# Mutating a nanobody against a Ycf48/Hcf136-like protein

The target is a photosynthesis system II assembly factor Ycf48/Hcf136-like domain-containing protein from an Ignavibacteria bacterium, possibly just one domain of it. The site is made mostly of loops, rich in aromatic side chains with some polar and charged ones among them.

Target sequence: MTERYVFALTVSGTTIFAGTWGGGILRSGDNGGKWTSVNTGLTSQYVPSLTVSGKTIFAGTDGGVFRSTDNGGNWTAVNIGLARQYVPSLTVNGTTLYAGTFYGGVFRSTDNGGNWTAVNTGLTSQIVHALTGSGTTIFAGTDGGVFRSIDSGGNWTEVNIGLTRQIVLALTVSGTTIFAGTDSGIFRSTDNGGIGRQLVRV

Starting nanobody (VHH): DVQLQESGGGLVQAGGSLRLSCAASGSISNFVGVGWWRQAPGKEREFVARINRSGDILLADSVKGRFTISIDSAENTLALQMNRLKPEDTAVYYCFALDFRNYWGQGTQVTVSS

Here is the predicted structure of the unmutated complex.
Amino acid sequence: MTERYVFALTVSGTTIFAGTWGGGILRSGDNGGKWTSVNTGLTSQYVPSLTVSGKTIFAGTDGGVFRSTDNGGNWTAVNIGLARQYVPSLTVNGTTLYAGTFYGGVFRSTDNGGNWTAVNTGLTSQIVHALTGSGTTIFAGTDGGVFRSIDSGGNWTEVNIGLTRQIVLALTVSGTTIFAGTDSGIFRSTDNGGIGRQLVRV
Amino acid sequence: DVQLQESGGGLVQAGGSLRLSCAASGSISNFVGVGWWRQAPGKEREFVARINRSGDILLADSVKGRFTISIDSAENTLALQMNRLKPEDTAVYYCFALDFRNYWGQGTQVTVSS
Repeated sequence: MTERYVFALTVSGTTIFAGTWGGGILRSGDNGGKWTSVNTGLTSQYVPSLTVSGKTIFAGTDGGVFRSTDNGGNWTAVNIGLARQYVPSLTVNGTTLYAGTFYGGVFRSTDNGGNWTAVNTGLTSQIVHALTGSGTTIFAGTDGGVFRSIDSGGNWTEVNIGLTRQIVLALTVSGTTIFAGTDSGIFRSTDNGGIGRQLVRV
Repeated sequence: DVQLQESGGGLVQAGGSLRLSCAASGSISNFVGVGWWRQAPGKEREFVARINRSGDILLADSVKGRFTISIDSAENTLALQMNRLKPEDTAVYYCFALDFRNYWGQGTQVTVSS
């Protein structure tokens, strides 16, 4: 295998998984020394996101979400309530899964991918490129800026007042500071997107 | 760079039909997803329909049973057949293509009169 575009990496125990663009999922059991394709049951080969919950691995794809409970040996589609969305972002917060989708906003699963519920109240932008979270707080990076939920996706509020319509491609949290990677540069908030919710260019 | 051009928009009476077409400068069947979004005056752009590379079709609930999306690989075009049109379908319709980047057409106006 000569060329691979890799969009996602995750670790489950001592195993590393890579999500690729058109080659499915790669696995390494030797700290990145060797990589093998692990695509059994994976019917979508574009894998922009990966996450782990316990020993279960989830892959966000161009045809929804796939789940493995055997360290990548087999993948099963888990799309009840989600449809075959394009899923550029997956995150786990506690035991709850969140899927950021290109066509339908944010979906939540509380049963390890068994069922998904759309959780879009207050989310005025449907294209979700990035998700990150801590505790009951979740942030969504969208084509319309950053949105915050403090109730596990129950309601969303815009974080970037006055900077709406920034395309947010990446998010990360360090303590109470949120960083957003956008099409216009790097922005931050130092109060966890709290009251007064301002993102400031850095 | 990919260029997308919509055609087939226009004025139609409620209950009528239109067929939109989207031509692409690159092979339309190679994108991860291709489809249609629309924007009515004073509203946010909303999703309409998409085909992914595996041939899976996704339709917004508001258009299920009325709109059909298809690809003509020989003509390298994406089509949206719109039947039983309603005044609320009035919008600018944008073709889009998804790969590493999102590509958008210029839009074509659809107006449904009562």

Numbering runs sequentially along each chain and follows no antibody scheme. However reasonable they look, all structures and binding effects here are computed, and none is measured. Each round mutates the parent, the best design so far, and is compared with it.

## Round 1: F100→Y

F100→Y in CDR3 scores level with the parent and is not kept. The binder's phenylalanine lies against target Y5, F7 and W21, whereas tyrosine holds only F7. Binder E44 gains contact with target T124, and the added hydroxyl brings no apparent net benefit.

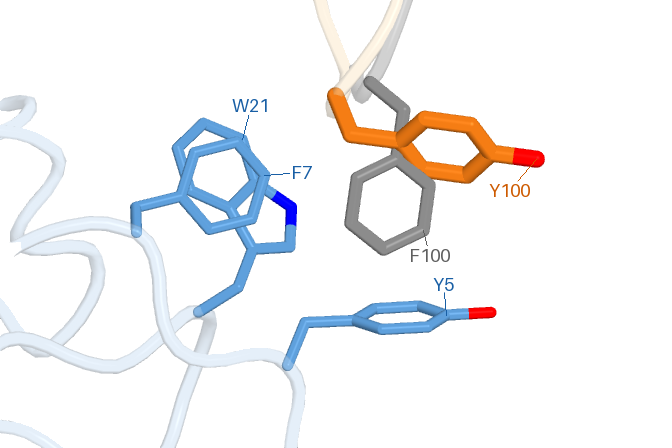
F100→Y near target Y5, F7 and W21, with the old side chain gray, the new one orange and target residues blue. In every panel, a dashed line is a polar contact in that particular model; the text goes by what most predictions agree on, which may be fewer bonds.

## Round 2: L58→W + F96→P

L58→W in CDR2 plus F96→P in CDR3 scores far below the parent, which stays. In the parent, both residues touch target Y103, and F96 also meets target F102. The mutant cannot be placed reliably on the target. Tryptophan's bulk or proline's backbone constraint could be responsible.

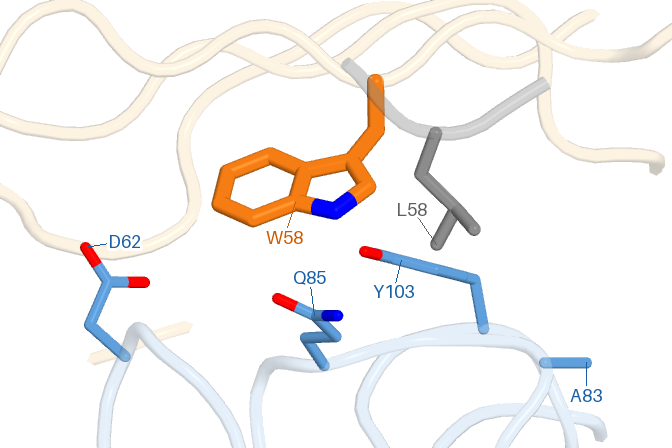
L58→W with target D62, A83, Q85 and Y103.

## Round 3: F100→M

F100→M is expected to enhance affinity and becomes the parent. Methionine touches the same target residues as phenylalanine, Y5, F7 and W21, so the contacts alone do not explain the gain. Its flexible, sulfur-containing chain may settle among these rings more comfortably.

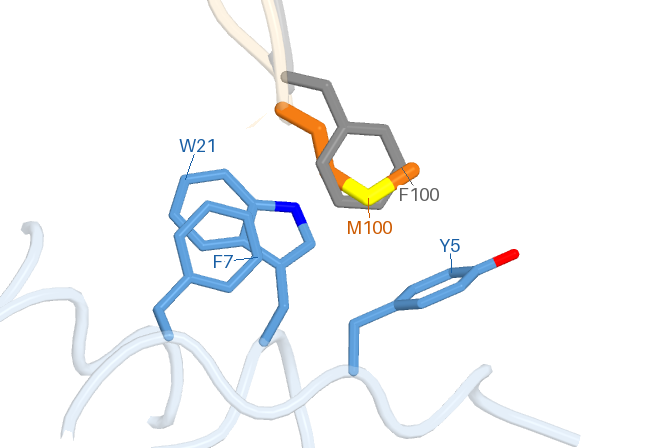
F100→M with target Y5, F7 and W21.

## Round 4: R50→W

With R50→W in CDR2, the design scores below the parent and is dropped. Arginine hydrogen-bonds to the backbone of target R84 and rests against target Y103. Tryptophan makes no lasting contact, and binder F96 also loses Y103. A long, flexible hydrogen-bond donor seems to suit this spot better than a rigid ring.

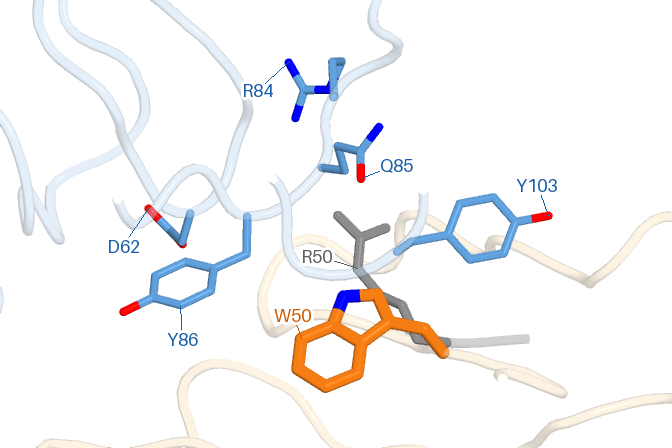
R50→W with target D62, R84, Q85, Y86 and Y103.

## Round 5: G33→L + D56→L

G33→L in CDR1 plus D56→L in CDR2 is expected to reduce affinity sharply and is discarded. L56 still touches target R84 but cannot form aspartate's salt bridge. Position 33 goes from grazing target Y103 to grazing target Y86. Binder L98 gains target W21, but binder W37, R50 and F96 all lose Y103. Lost charge pairing, crowding at 33, or both may be to blame.

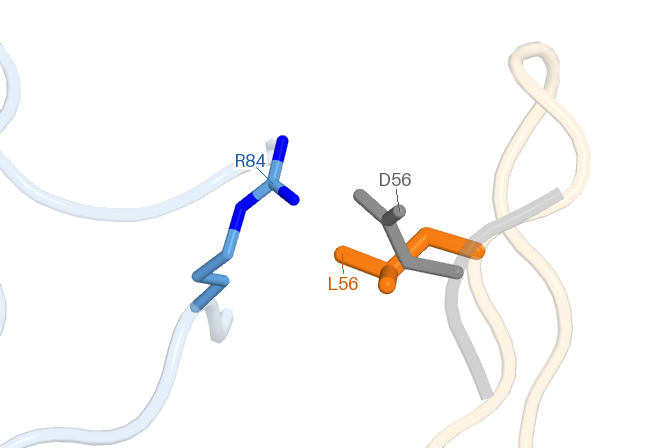
D56→L with target R84.

## Round 6: N102→D

N102→D in CDR3 leaves predicted affinity about unchanged, so the parent stands. Both side chains contact target F102, but aspartate puts a negative charge near target D143. Binder L98 and W104 gain contact with F102 as binder W37 loses it, and binder N52 loses its hydrogen bond to the backbone of target D62. These shifts may cancel out.

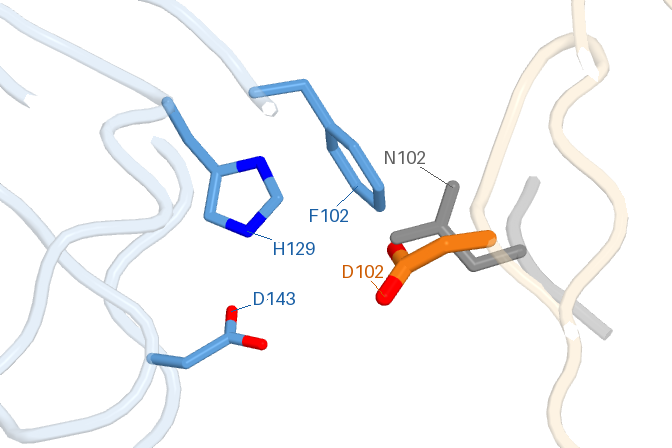
N102→D with target F102, H129 and D143.

## Round 7: F96→G

F96→G scores far below the parent and is not kept. Glycine has no side chain to replace the ring lying against target F102 and Y103. Although binder L98 picks up F102, binder E44 loses its salt bridge to target R165, and binder N52 and D56 lose interactions with target D62 and R84. Such scattered losses suggest that F96 helps seat the whole nanobody.

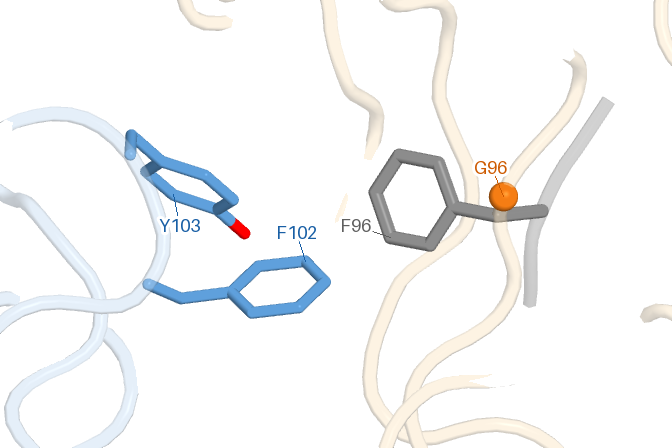
F96→G with target F102 and Y103.

## Round 8: V32→I + M100→L

V32→I in CDR1 plus M100→L scores on a par with the parent, which remains in place. I32 keeps valine's contacts with target W21, Y46 and D62 and adds Y86. L100 holds target F7 and W21 but loses Y5, while binder L98 gains target F102. Either both hydrophobic swaps matter little or they offset each other.

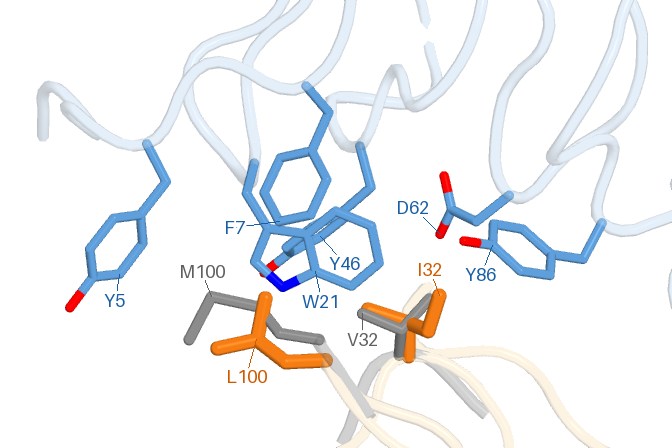
V32→I and M100→L with target Y5, F7, W21, Y46, D62 and Y86.

## Round 9: S54→D

S54→D in CDR2 scores above the parent and is carried forward alongside M100. Serine only brushes target T43, whereas aspartate forms a salt bridge with target R84, already the partner of binder D56. The gain probably comes from turning a nearly idle position into another counter-charge for that arginine.

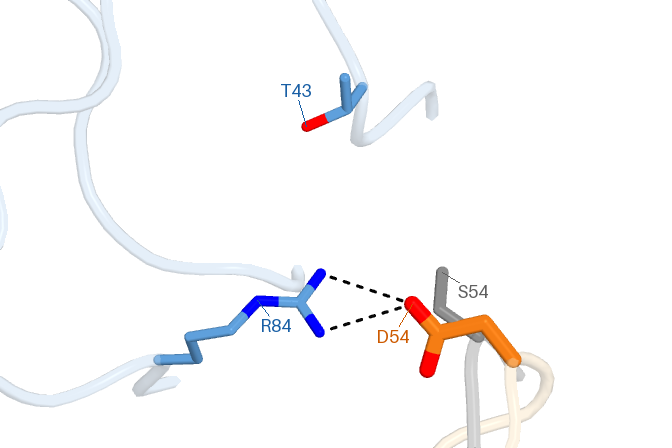
S54→D with target T43 and R84.

## Round 10: N52→R + L58→V

A large reduction in affinity is expected from N52→R + L58→V, both in CDR2, and neither is kept. R52 retains the hydrogen bond to the backbone of target D62 and adds a salt bridge to its side chain, but brings positive charge close to target R84. The shorter V58 loses target Y103. Binder R50 loses its hydrogen bond to R84, and binder D56 its close packing there. Repulsion, the lost Y103 contact, or both may outweigh the new bridge.

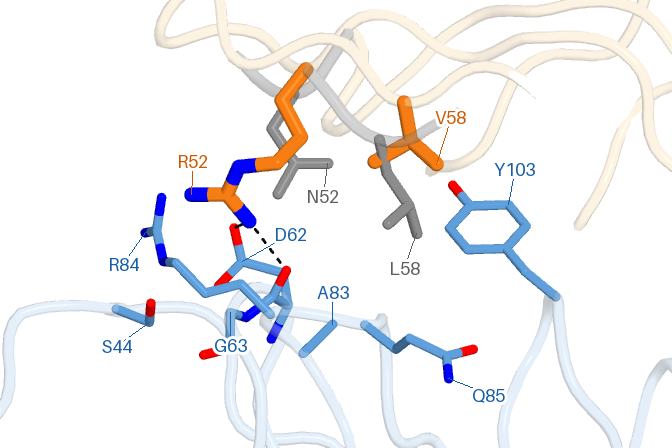
N52→R and L58→V with target D62, R84, Q85 and Y103.

## Round 11: D99→R

D99→R in CDR3 scores far below the parent and is set aside. Aspartate hydrogen-bonds to target W21, and arginine does so through its backbone, while binder F47 gains a backbone hydrogen bond to target Q126. These contacts do not account for so large a drop, though the reversed charge or extra length may matter.

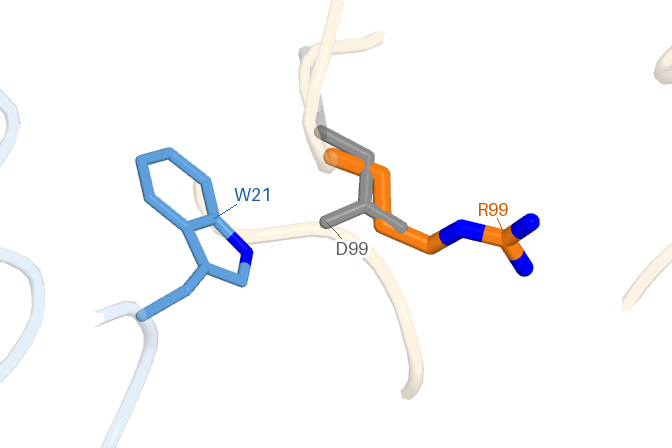
D99→R with target W21.

## Round 12: N52→D + D56→G

The CDR2 pair N52→D + D56→G is expected to reduce affinity greatly, so the parent stays. D52 gives up the hydrogen bond to the backbone of target D62 and only skims target R84. G56 loses both packing and salt bridge with R84. An acid at 52 appears not to replace the one at 56, although either mutation could drive the loss.

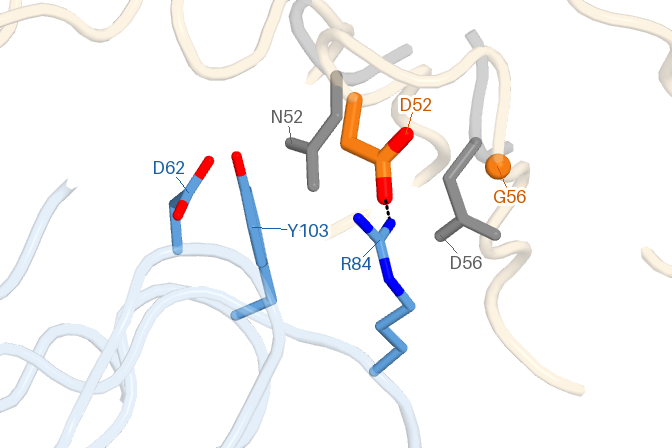
N52→D and D56→G with target D62, R84 and Y103.

## Round 13: L58→I

L58→I scores far below the parent and is discarded. Leucine rests on target Y103, but isoleucine meets target Q85 instead, and binder D56 no longer lies snugly against target R84. The two isomers are similarly hydrophobic, so shape is the likely cause: isoleucine branches closer to the backbone.

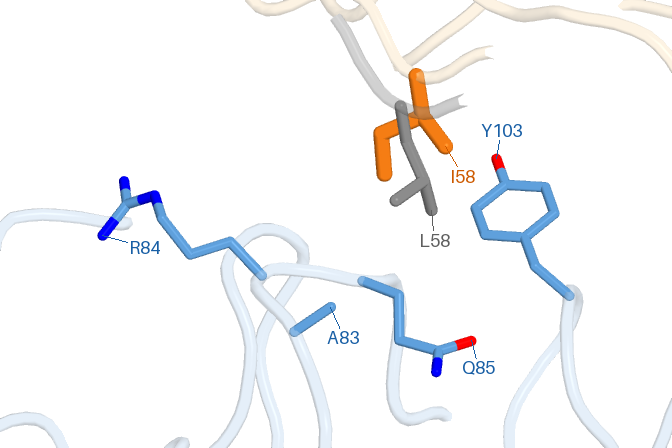
L58→I with target A83, R84, Q85 and Y103.

## Round 14: R50→Q

R50→Q is expected to reduce affinity substantially and is not kept. Glutamine holds neither the backbone of target R84 nor target Y103. Binder E44, N52 and D56 also lose interactions with target T124, D62 and R84, respectively. With tryptophan also scoring below arginine, the position seems to need arginine's combination of reach and hydrogen bonding, and perhaps its charge.

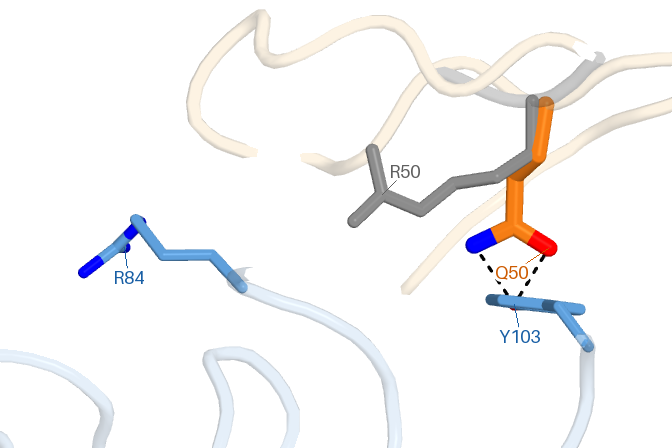
R50→Q with target R84 and Y103.

## Round 15: L58→Y

L58→Y scores below the parent, so leucine stays. Tyrosine loses target Y103 and finds no stable alternative. Binder N52 loses its hydrogen bond to target D62, and binder D56 its packing against target R84. As with isoleucine, a different shape at 58 appears to unsettle neighbouring CDR2 contacts.

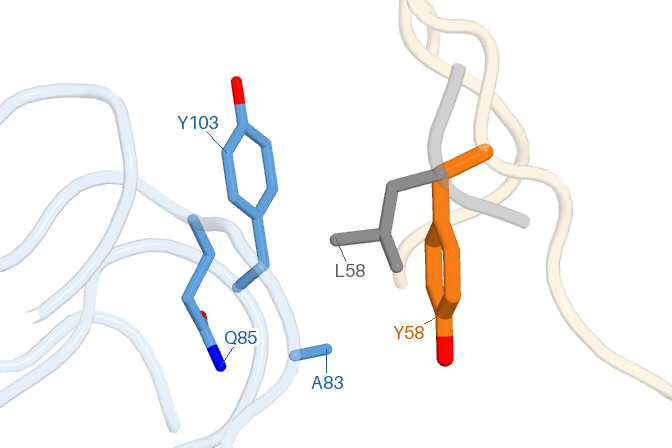
L58→Y with target A83, Q85 and Y103.

## Round 16: G33→A + N102→S

G33→A in CDR1 plus N102→S in CDR3 is expected to enhance affinity, and both are kept. A33 lightly touches target Y103, where this parent's glycine has no consistent contact. S102 keeps asparagine's contact with target F102. Alanine may fill a small gap or steady the backbone, but the contacts change little and neither mutation can be credited alone.

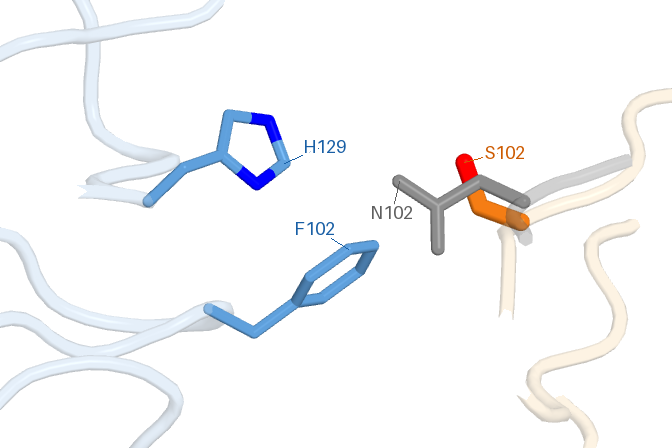
N102→S with target F102 and H129.

## The resulting design

The best design carries G33→A + S54→D + F100→M + N102→S. It scores far above the starting nanobody, and its interface is modelled with confidence.

Final sequence: DVQLQESGGGLVQAGGSLRLSCAASGSISNFVAVGWWRQAPGKEREFVARINRDGDILLADSVKGRFTISIDSAENTLALQMNRLKPEDTAVYYCFALDMRSYWGQGTQVTVSS

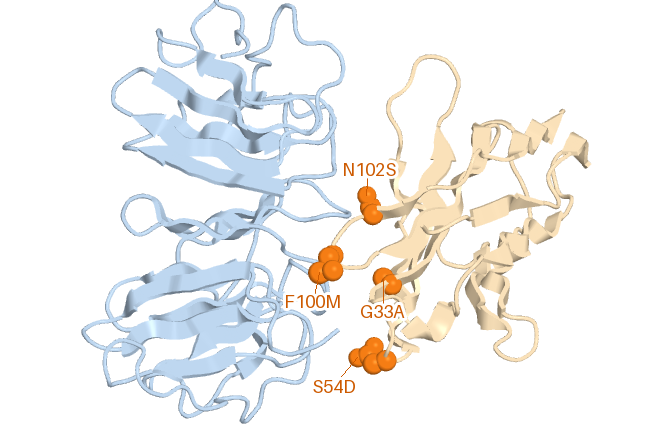
The final complex, with the target pale blue, the binder pale orange and side chains that differ from the start as orange spheres.

## What this target wants from a binder

Around target F102 and Y103, the predictions favor well-fitted hydrophobic side chains: an aromatic ring at binder 96 and leucine at 58, supported by framework W37 and F47. For target R84, they favor aspartates at binder 54 and 56, with binder R50 reaching its backbone and also lying against Y103.

At the target's Y5, F7 and W21 patch, the predictions prefer methionine at binder 100 to an aromatic ring, with D99 hydrogen-bonding to W21. Binder V32 covers target W21, Y46 and D62, and binder N52 hydrogen-bonds to the D62 backbone. Alanine at binder 33 and serine at 102 are favored as a pair.

The predictions argue against removing the ring at binder 96, replacing R50, reshaping L58 or putting arginine at 99. Charged residues at 52, leucine at 33, and loss of the acid at 56 are also suspect, though each appears only in a double mutant.